The target is the Clp protease ClpB from Gammaproteobacteria.

Target sequence: MAGPVVDLDVSDLEPPEPLLRTLAALKQLPEGHYLRMIHRMKPHLLYEHLPDLGFLADTREGRDGRCEVYLWREGDAAAAQAASQASAGLPPWRE

Starting nanobody, numbered sequentially along its chain: QVQLVESGGGLVQPGRSLRLSCAASGYTLSNDFVAWYRQAPGKQRELVASILPRGSTIYADSVKGRFTISRDNGKNTVYLQMNSLKPEDTAVYYCNVVDKDYWGQGTQVTVSS

Here is the predicted structure of the unmutated complex.
């Protein structure tokens, strides 16, 4: 069941390395794909970079309590649909 | 062939400054994530600073306000200006092109009385 997901688990990295790794992965993200980024907490600084880079995000609470951030290129309808389907069973991340 | 060459390291007293350079050959740095990492004896390598393709910068909390990363595209070189150096900054500093996993050989920085 391979989907259009690129997985990135940064939950074991110390700041600011999660931010750097996520931004680098977004640069390489193929059309039609979304990034699923797993982190210990909400990556607040990431969201400040997303508009200028042309990415959208959907931040969810994973079943193990970790933060799952679904990221895709603005205007990539296939990626947006795939990300929405993948995240649909998860609640929004709480502050 | 791709080479990253760090320079500018040395022995300095606390409170002084150093400027590190990372010059690339065989590769153009202007559209990549370029980072400085450091590794002290017996410790894991840690991210110090990065400069993004459009010029935004990322810093470790331990160096914010003291270190500045910059890029000169005309010289295909990335710099790390290190001010107010502390003994805790003692390490080998490595230049890295994040997307390509290209690494330099490292340059030693020693901050000691």
């Amino acid at each position: 069941m391979a989907g259009p997901v690129v997985d990135l688990d940064v939950s074991d990295l110390e700041p600011p390395e999660p931010l750097l790794r996520t931004l680098a992965a977004l640069k390489q993200l193929p059309e039609g794909h979304y990034l699923r980024m797993i982190h210990r907490m909400k990556p607040h600084l990431l969201y400040e970079h997303l508009p200028d880079l042309g990415f959208l995000a959907d931040t969810r609470e994973g079943r193990d309590g970790r933060c799952e951030v679904y990221l895709w290129r603005e205007g990539d309808a296939a990626a947006a649909q795939a990300a929405s389907q993948a995240s649909a069973g998860l609640p929004p991340w709480r502050e | 062939q791709v080479q990253l060459v760090e320079s500018g390291g040395g022995l300095v007293q606390p409170g002084r400054s150093l400027r590190l350079s990372c010059a690339a050959s065989g590769y153009t740095l202007s559209n990549d994530f370029v980072a400085w990492y450091r590794q002290a004896p017996g410790k894991q390598r840690e991210l110090v600073a990065s400069i993004l393709p459009r010029g935004s910068t990322i810093y470790a909390d331990s160096v914010k306000g003291r270190f500045t990363i910059s890029r000169d595209n005309g010289k295909n070189t990335v710099y790390l200006q290190m001010n107010s150096l502390k003994p805790e900054d003692t390490a080998v500093y490595y230049c890295n092109v994040v997307d390509k996993d290209y690494w330099g050989q490292g340059t030693q920085v020693t901050v000691s009385s």

Structures and binding changes alike were computed, and none was confirmed by experiment.

## Variant 1: P53I, D99E

The binder's P53, in CDR2, rested against target K27, and D99, in CDR3, formed a salt bridge with the same lysine. With P53I and D99E, predicted affinity rose, and this variant became the running best.

I53 still met target K27, while E99 kept the salt bridge and added packing against target K27 and Q28. Glutamate's extra methylene probably gave it better reach, though either edit could have contributed.

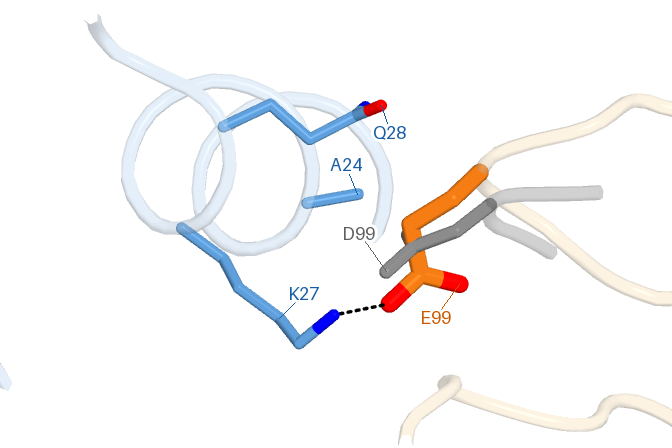
D99E beside target A24, K27 and Q28, with the old side chain gray, the new one orange and target residues blue. Here and below, any dashes link polar atoms that lie close in one sampled model; the discussion ignores those that don't recur across predictions.

## Variant 2: F33L, S50P, Y59T

In the binder's CDR1, F33 lay across target L20, L23, A24 and K27. In CDR2, S50 met target L20 and Y59 grazed target P16. Replacing all three brought a large predicted loss, so the edits were dropped.

L33 no longer reached target K27, P50 stayed on L20, and T59 had no lasting contact. Binder Y37 and I58 also lost packing on target E17 and L20, respectively. Proline, which restricts the backbone, may have distorted the strand supporting this surface.

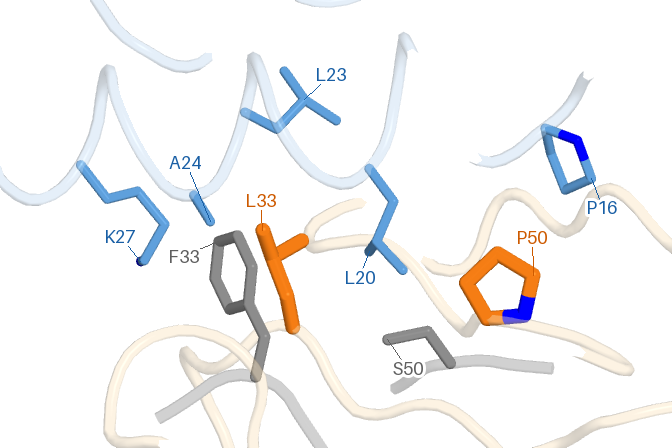
F33L and S50P near target P16, L20, L23, A24 and K27.

## Variant 3: F33M, R54L, E99Y

These edits replaced the binder's F33 on the target helix, R54 at the edge of target D52, and E99 against target K27 and Q28. Computed binding went down sharply, and the running best stood.

The variant could not be placed reliably on the target. Tyrosine cannot reproduce glutamate's salt bridge, which is one plausible cause.

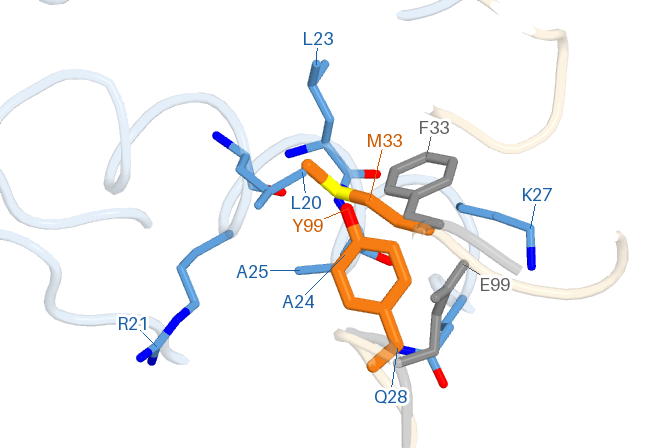
E99Y and F33M overlaid on the earlier pose, near target L20, L23, K27 and Q28.

## Variant 4: F33E, S50M, L52F

Binder F33 and S50 both pressed on target L20, while L52 in CDR2 lightly brushed target L20 and L23. Predicted binding was far weaker after the edits, and none was kept.

No dependable pose emerged. Burying a glutamate among leucines would be costly, and the two larger CDR2 side chains may have added crowding.

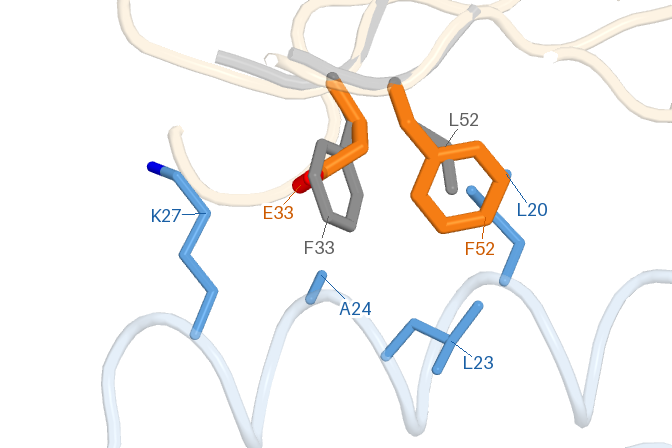
F33E and L52F overlaid on the earlier pose, near target L20, L23, A24 and K27.

## Variant 5: S50F, L52Y

Aromatic rings replaced binder S50, which touched target L20, and L52, which skimmed target L20 and L23. Predicted affinity fell steeply, leaving the running best unchanged.

The binding geometry was uncertain even with binder F33 intact, suggesting that at least one of these two positions lacked room for a ring.

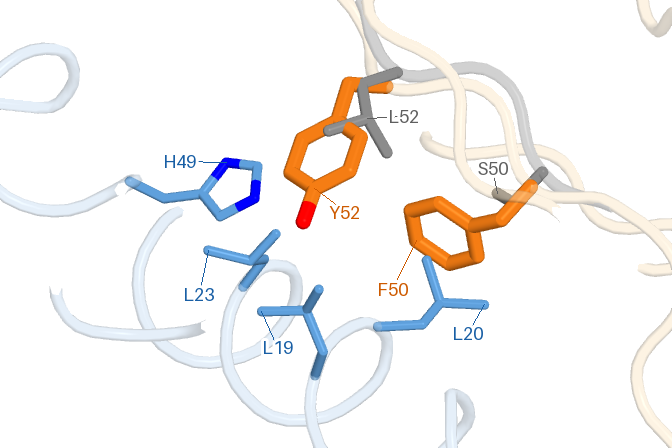
L52Y and S50F overlaid on the earlier pose, near target L19, L20, L23 and H49.

## Variant 6: R54K, S56R

In the binder's CDR2, R54 only just reached target D52, and S56 had no stable partner. R54K and S56R produced a predicted gain and were carried forward.

K54 remained marginal, but R56 hydrogen-bonded to target H49 and lay against target D52 in a salt bridge. The long, positive side chain probably drove the gain by reaching groups that serine could not. This came despite target K27 losing a salt bridge with binder D32 and packing with binder I53.

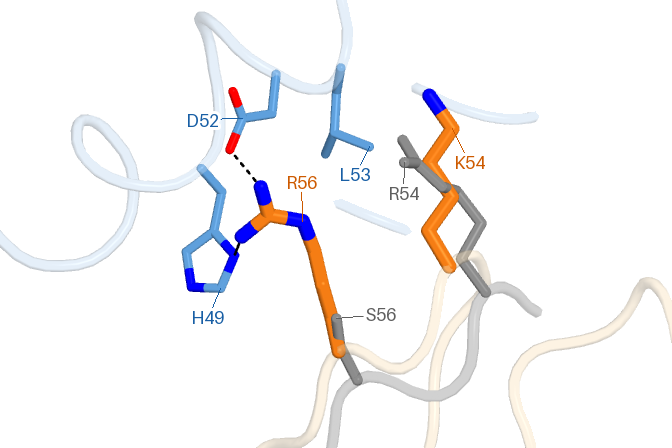
S56R and R54K beside target H49, D52 and L53.

## Variant 7: L52I, Y59R

Binder L52 now sat against target L23, and Y59 still grazed target P16. With L52I and Y59R, predicted affinity was about the same, so the running best was retained.

I52 made only faint contact with target L20, L23 and H49, as did R59 with P16. New interactions elsewhere, including a salt bridge from binder K54 to target D52, brought no evident net benefit.

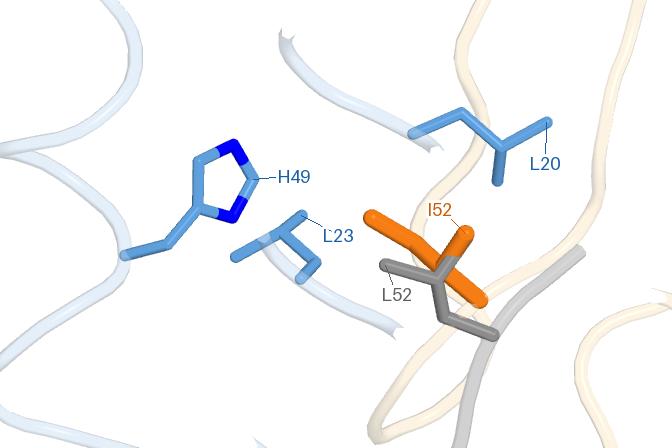
L52I beside target L20, L23 and H49.

## Variant 8: L52W, Y59L, V98A

Before these edits, binder L52 contacted target L23, Y59 brushed target P16, and V98 in CDR3 leaned on target L20. The predicted loss was large, and the variant was set aside.

Its placement was unresolved. Tryptophan may have overfilled position 52, while alanine may have left a gap beside target L20.

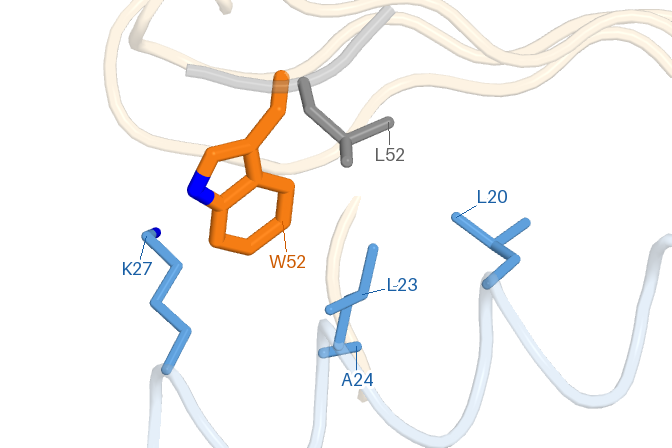
L52W overlaid on the earlier pose, near target L20, L23, A24 and K27.

## Variant 9: D32A, I58L

The binder's D32, in CDR1, scarcely touched target K27, whereas I58, in CDR2, covered target P16, L19 and L20. Predicted affinity was much lower with D32A and I58L, and both were discarded.

A32 and L58 had the same partners as their predecessors, so the contacts did not explain the result.

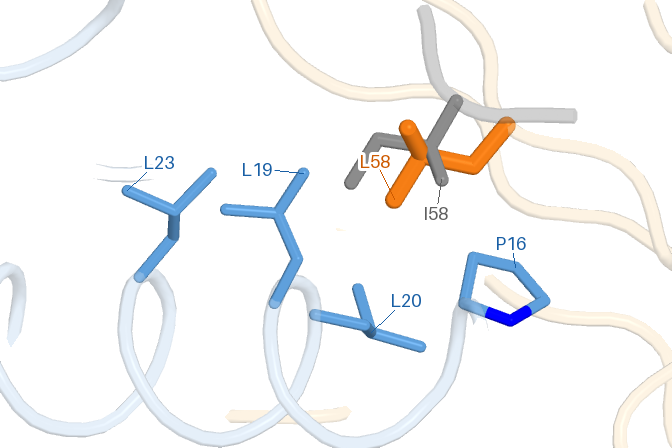
I58L beside target P16, L19, L20 and L23.

## Variant 10: N31G, F33L, L52I

Binder N31, in CDR1, made a backbone hydrogen bond to target K27. F33 spanned target L20, L23, A24 and K27, and L52 met target L23. Computed binding went up, making this the new running best.

All three replacements preserved those contacts. Binder I53 gained packing on target H49 and L53, and K54 on target D52, although I58 left target L20. A smaller hydrophobic residue at 33 may have let CDR2 settle closer. F33L and L52I had each appeared without a gain before, so their value may depend on the accompanying edits.

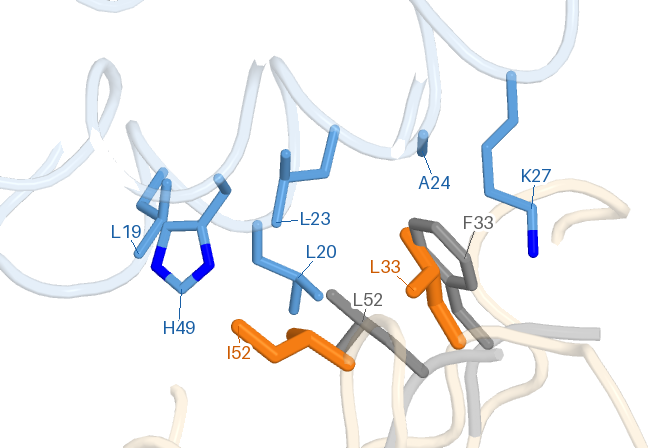
F33L and L52I near target L19, L20, L23, A24, K27 and H49.

## Variant 11: D32A, I58L, Y59R

In the running best, D32 had no lasting target contact, I58 rested on target P16, and Y59 skimmed that proline. Predicted binding was weaker after the three edits, which were not kept.

L58 added target L19 and L20, and binder K54 gained a salt bridge to target D52, while A32 and R59 added nothing. Binder L33, however, lost target L20, perhaps a more valuable contact than those gained.

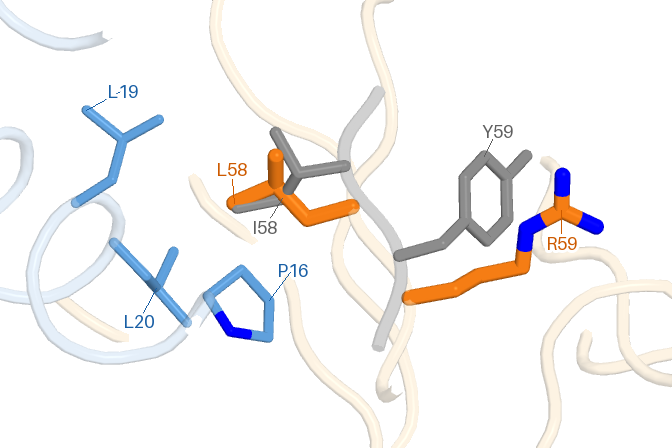
I58L and Y59R beside target P16, L19 and L20.

## Variant 12: I53W, R56N, E99Q

Binder I53 lay against target H49 and L53, while R56 and E99 formed salt bridges with target D52 and K27, respectively. Predicted affinity fell far below that of the running best, which stayed in place.

W53 contacted target L23, K27 and L53. N56 hydrogen-bonded to target D52, and Q99 held on to target A24 and Q28. Both salt bridges were gone, and neutral amides were probably poor substitutes, though tryptophan's bulk may also have mattered.

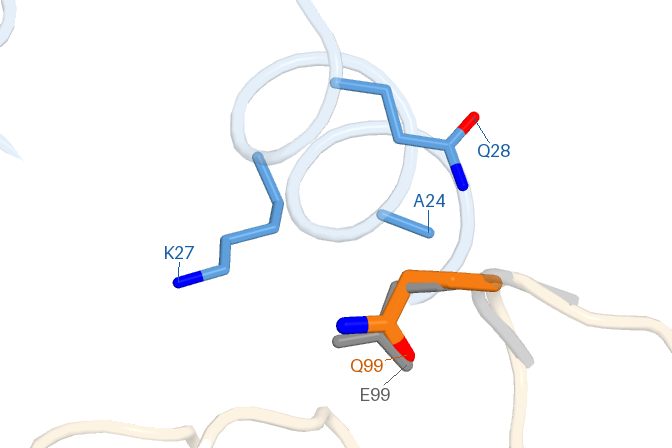
E99Q beside target A24, K27 and Q28.

## Variant 13: I52Y, K54I, E99I

The edits replaced binder I52 on target L23, K54 on target D52, and E99 on target A24, K27 and Q28. A large predicted loss ruled the variant out.

No trustworthy pose was obtained. A ring at 52 and an uncharged residue at 99 had both accompanied earlier losses, and either could have been responsible.

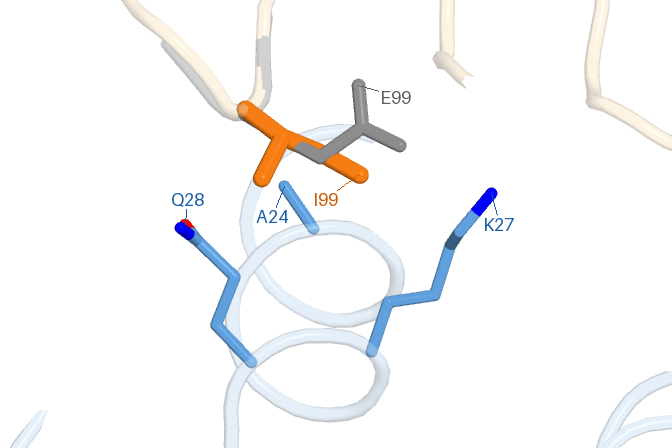
E99I overlaid on the earlier pose, near target A24, K27 and Q28.

## Variant 14: D32A, D101N

Neither the binder's D32 nor D101, in CDR3, touched the target consistently. When both were neutralized, computed binding went down, so the aspartates stayed.

A32 grazed target K27, N101 found no partner, and binder L33 lost its packing on target L20. The aspartates may have helped indirectly, through loop shape or overall charge.

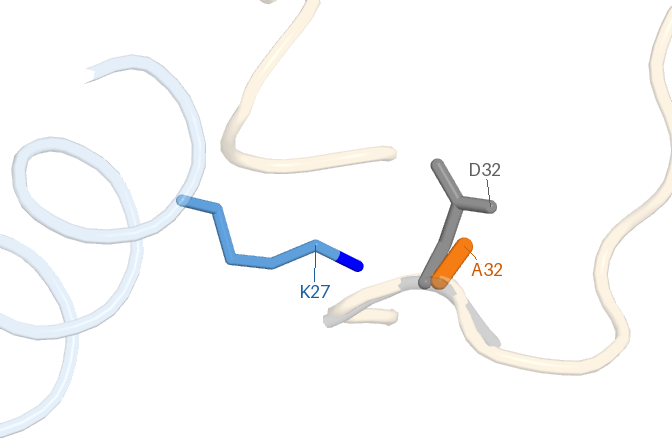
D32A beside target K27.

## Variant 15: A35T, I53V, K54R

Binder A35, in CDR1, brushed target L20, while I53 met target H49 and L53, and K54 met target D52. Predicted binding became much weaker, and the running best held.

R54 added a hydrogen bond to the backbone of target D52, but V53 lost target H49, and the binder's framework L47 lost target E17 and L20. Though T35 hardly touched the target, its added bulk may have shifted nearby packing.

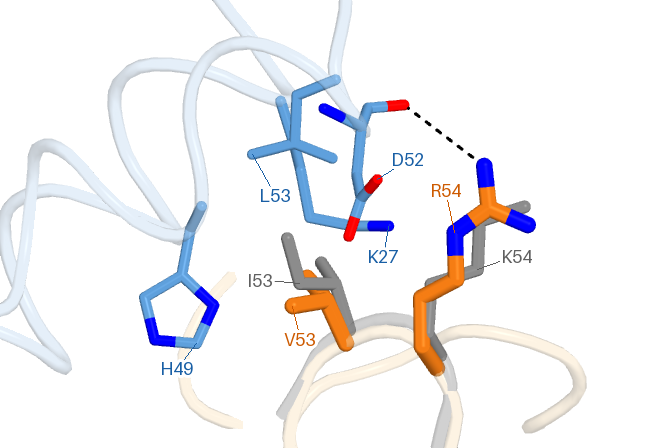
I53V and K54R near target K27, H49, D52 and L53.

## Variant 16: D32F, I58L

Phenylalanine replaced binder D32, which lacked a stable target partner, and leucine replaced I58 on target P16. Predicted affinity was lower, and neither edit was adopted.

F32 just reached target K27, L58 covered target P16, L19 and L20, and binder K54 formed a salt bridge with target D52. These added contacts left the loss unexplained.

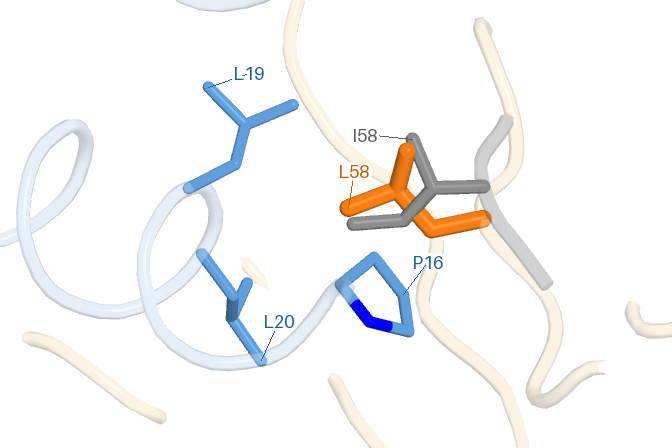
I58L beside target P16, L19 and L20.

## Variant 17: D32A, I58L

The edits of variant 9 recurred in the newer running best, where D32 had no regular target contact and I58 met only target P16. Predicted affinity fell, and the pair was dropped.

A32 skimmed target K27, L58 added target L19, and binder K54 bridged to target D52. Binder L33 again slipped off target L20, which may have outweighed those additions.

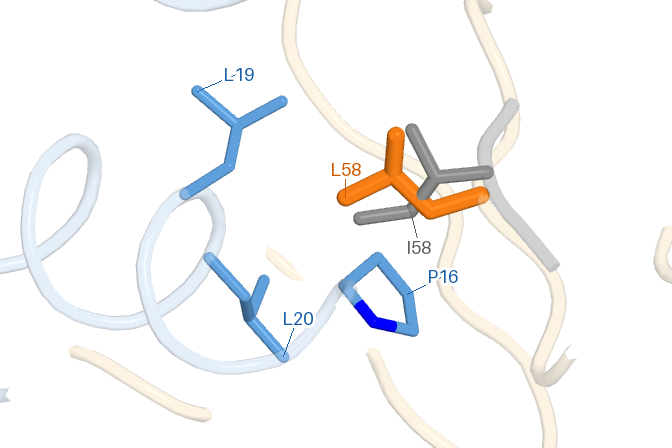
I58L near target P16, L19 and L20.

## Variant 18: D32A, Y59R

This variant changed the binder's unengaged D32 and its Y59, at the fringe of target P16. The result was a predicted loss, and the running best remained.

Neither new residue gained a partner, and binder L33 lost target L20. Every variant that replaced D32 fared worse, which suggests a supporting role for it, although it was never edited alone.

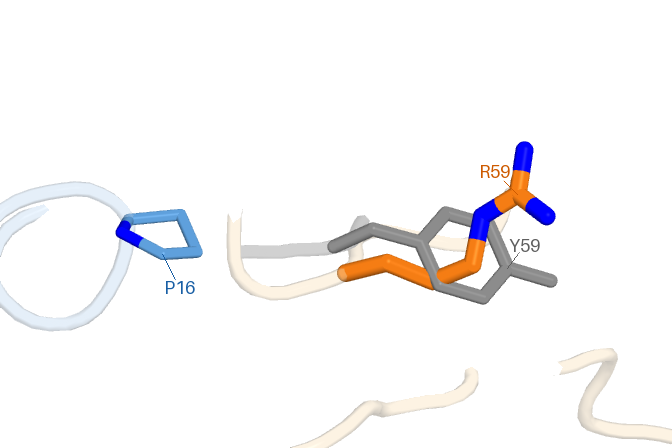
Y59R beside target P16.

## Variant 19: L33E, I53V

Binder L33 covered target L20, L23, A24 and K27, and I53 contacted target H49 and L53. Computed binding went down steeply with L33E and I53V, and both were rejected.

The complex could not be modelled with confidence. As in variant 4, a charge on the hydrophobic patch was a likely cause, possibly compounded by the shorter valine.

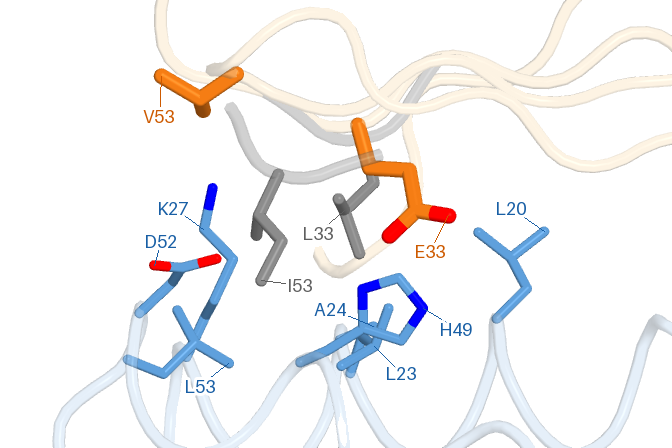
L33E and I53V overlaid on the earlier pose, near target L20, L23, K27, H49 and L53.

## What the predictions favor

Variant 10 was the best overall, with far higher predicted affinity than the start and a confidently modelled interface. It carried N31G, F33L, L52I, P53I, R54K, S56R and D99E.

Final sequence: QVQLVESGGGLVQPGRSLRLSCAASGYTLSGDLVAWYRQAPGKQRELVASIIIKGRTIYADSVKGRFTISRDNGKNTVYLQMNSLKPEDTAVYYCNVVEKDYWGQGTQVTVSS

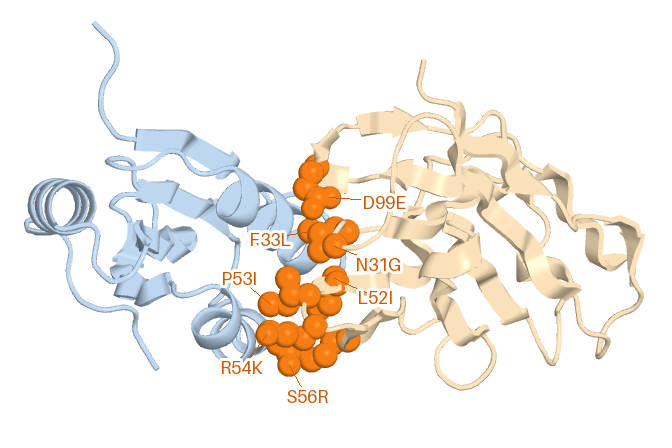
The final complex, with the target pale blue, the binder pale orange and the changed side chains as orange spheres.

The predictions favor a close hydrophobic fit over target P16, L20, L23 and A24, supplied by binder L33, L47, I52, I58 and V98, with a small serine at 50. Binder I53 extends this packing to target H49 and L53. Around that core they favor complementary charges with long reach: binder E99 for target K27, and binder R56 for target D52, with K54 alongside. Hydrogen bonds from binder Y37 to target E17, and from the backbone of binder G31 to target K27, complete the interface.

They disfavor glutamate at binder position 33, proline or bulky residues at 50, aromatic rings at 52, and loss of the negative charge at 99. They also favor keeping binder D32 and I58, even where replacements add contacts. Because the edits always came in groups, these preferences are inferred from combinations and remain uncertain for any single position.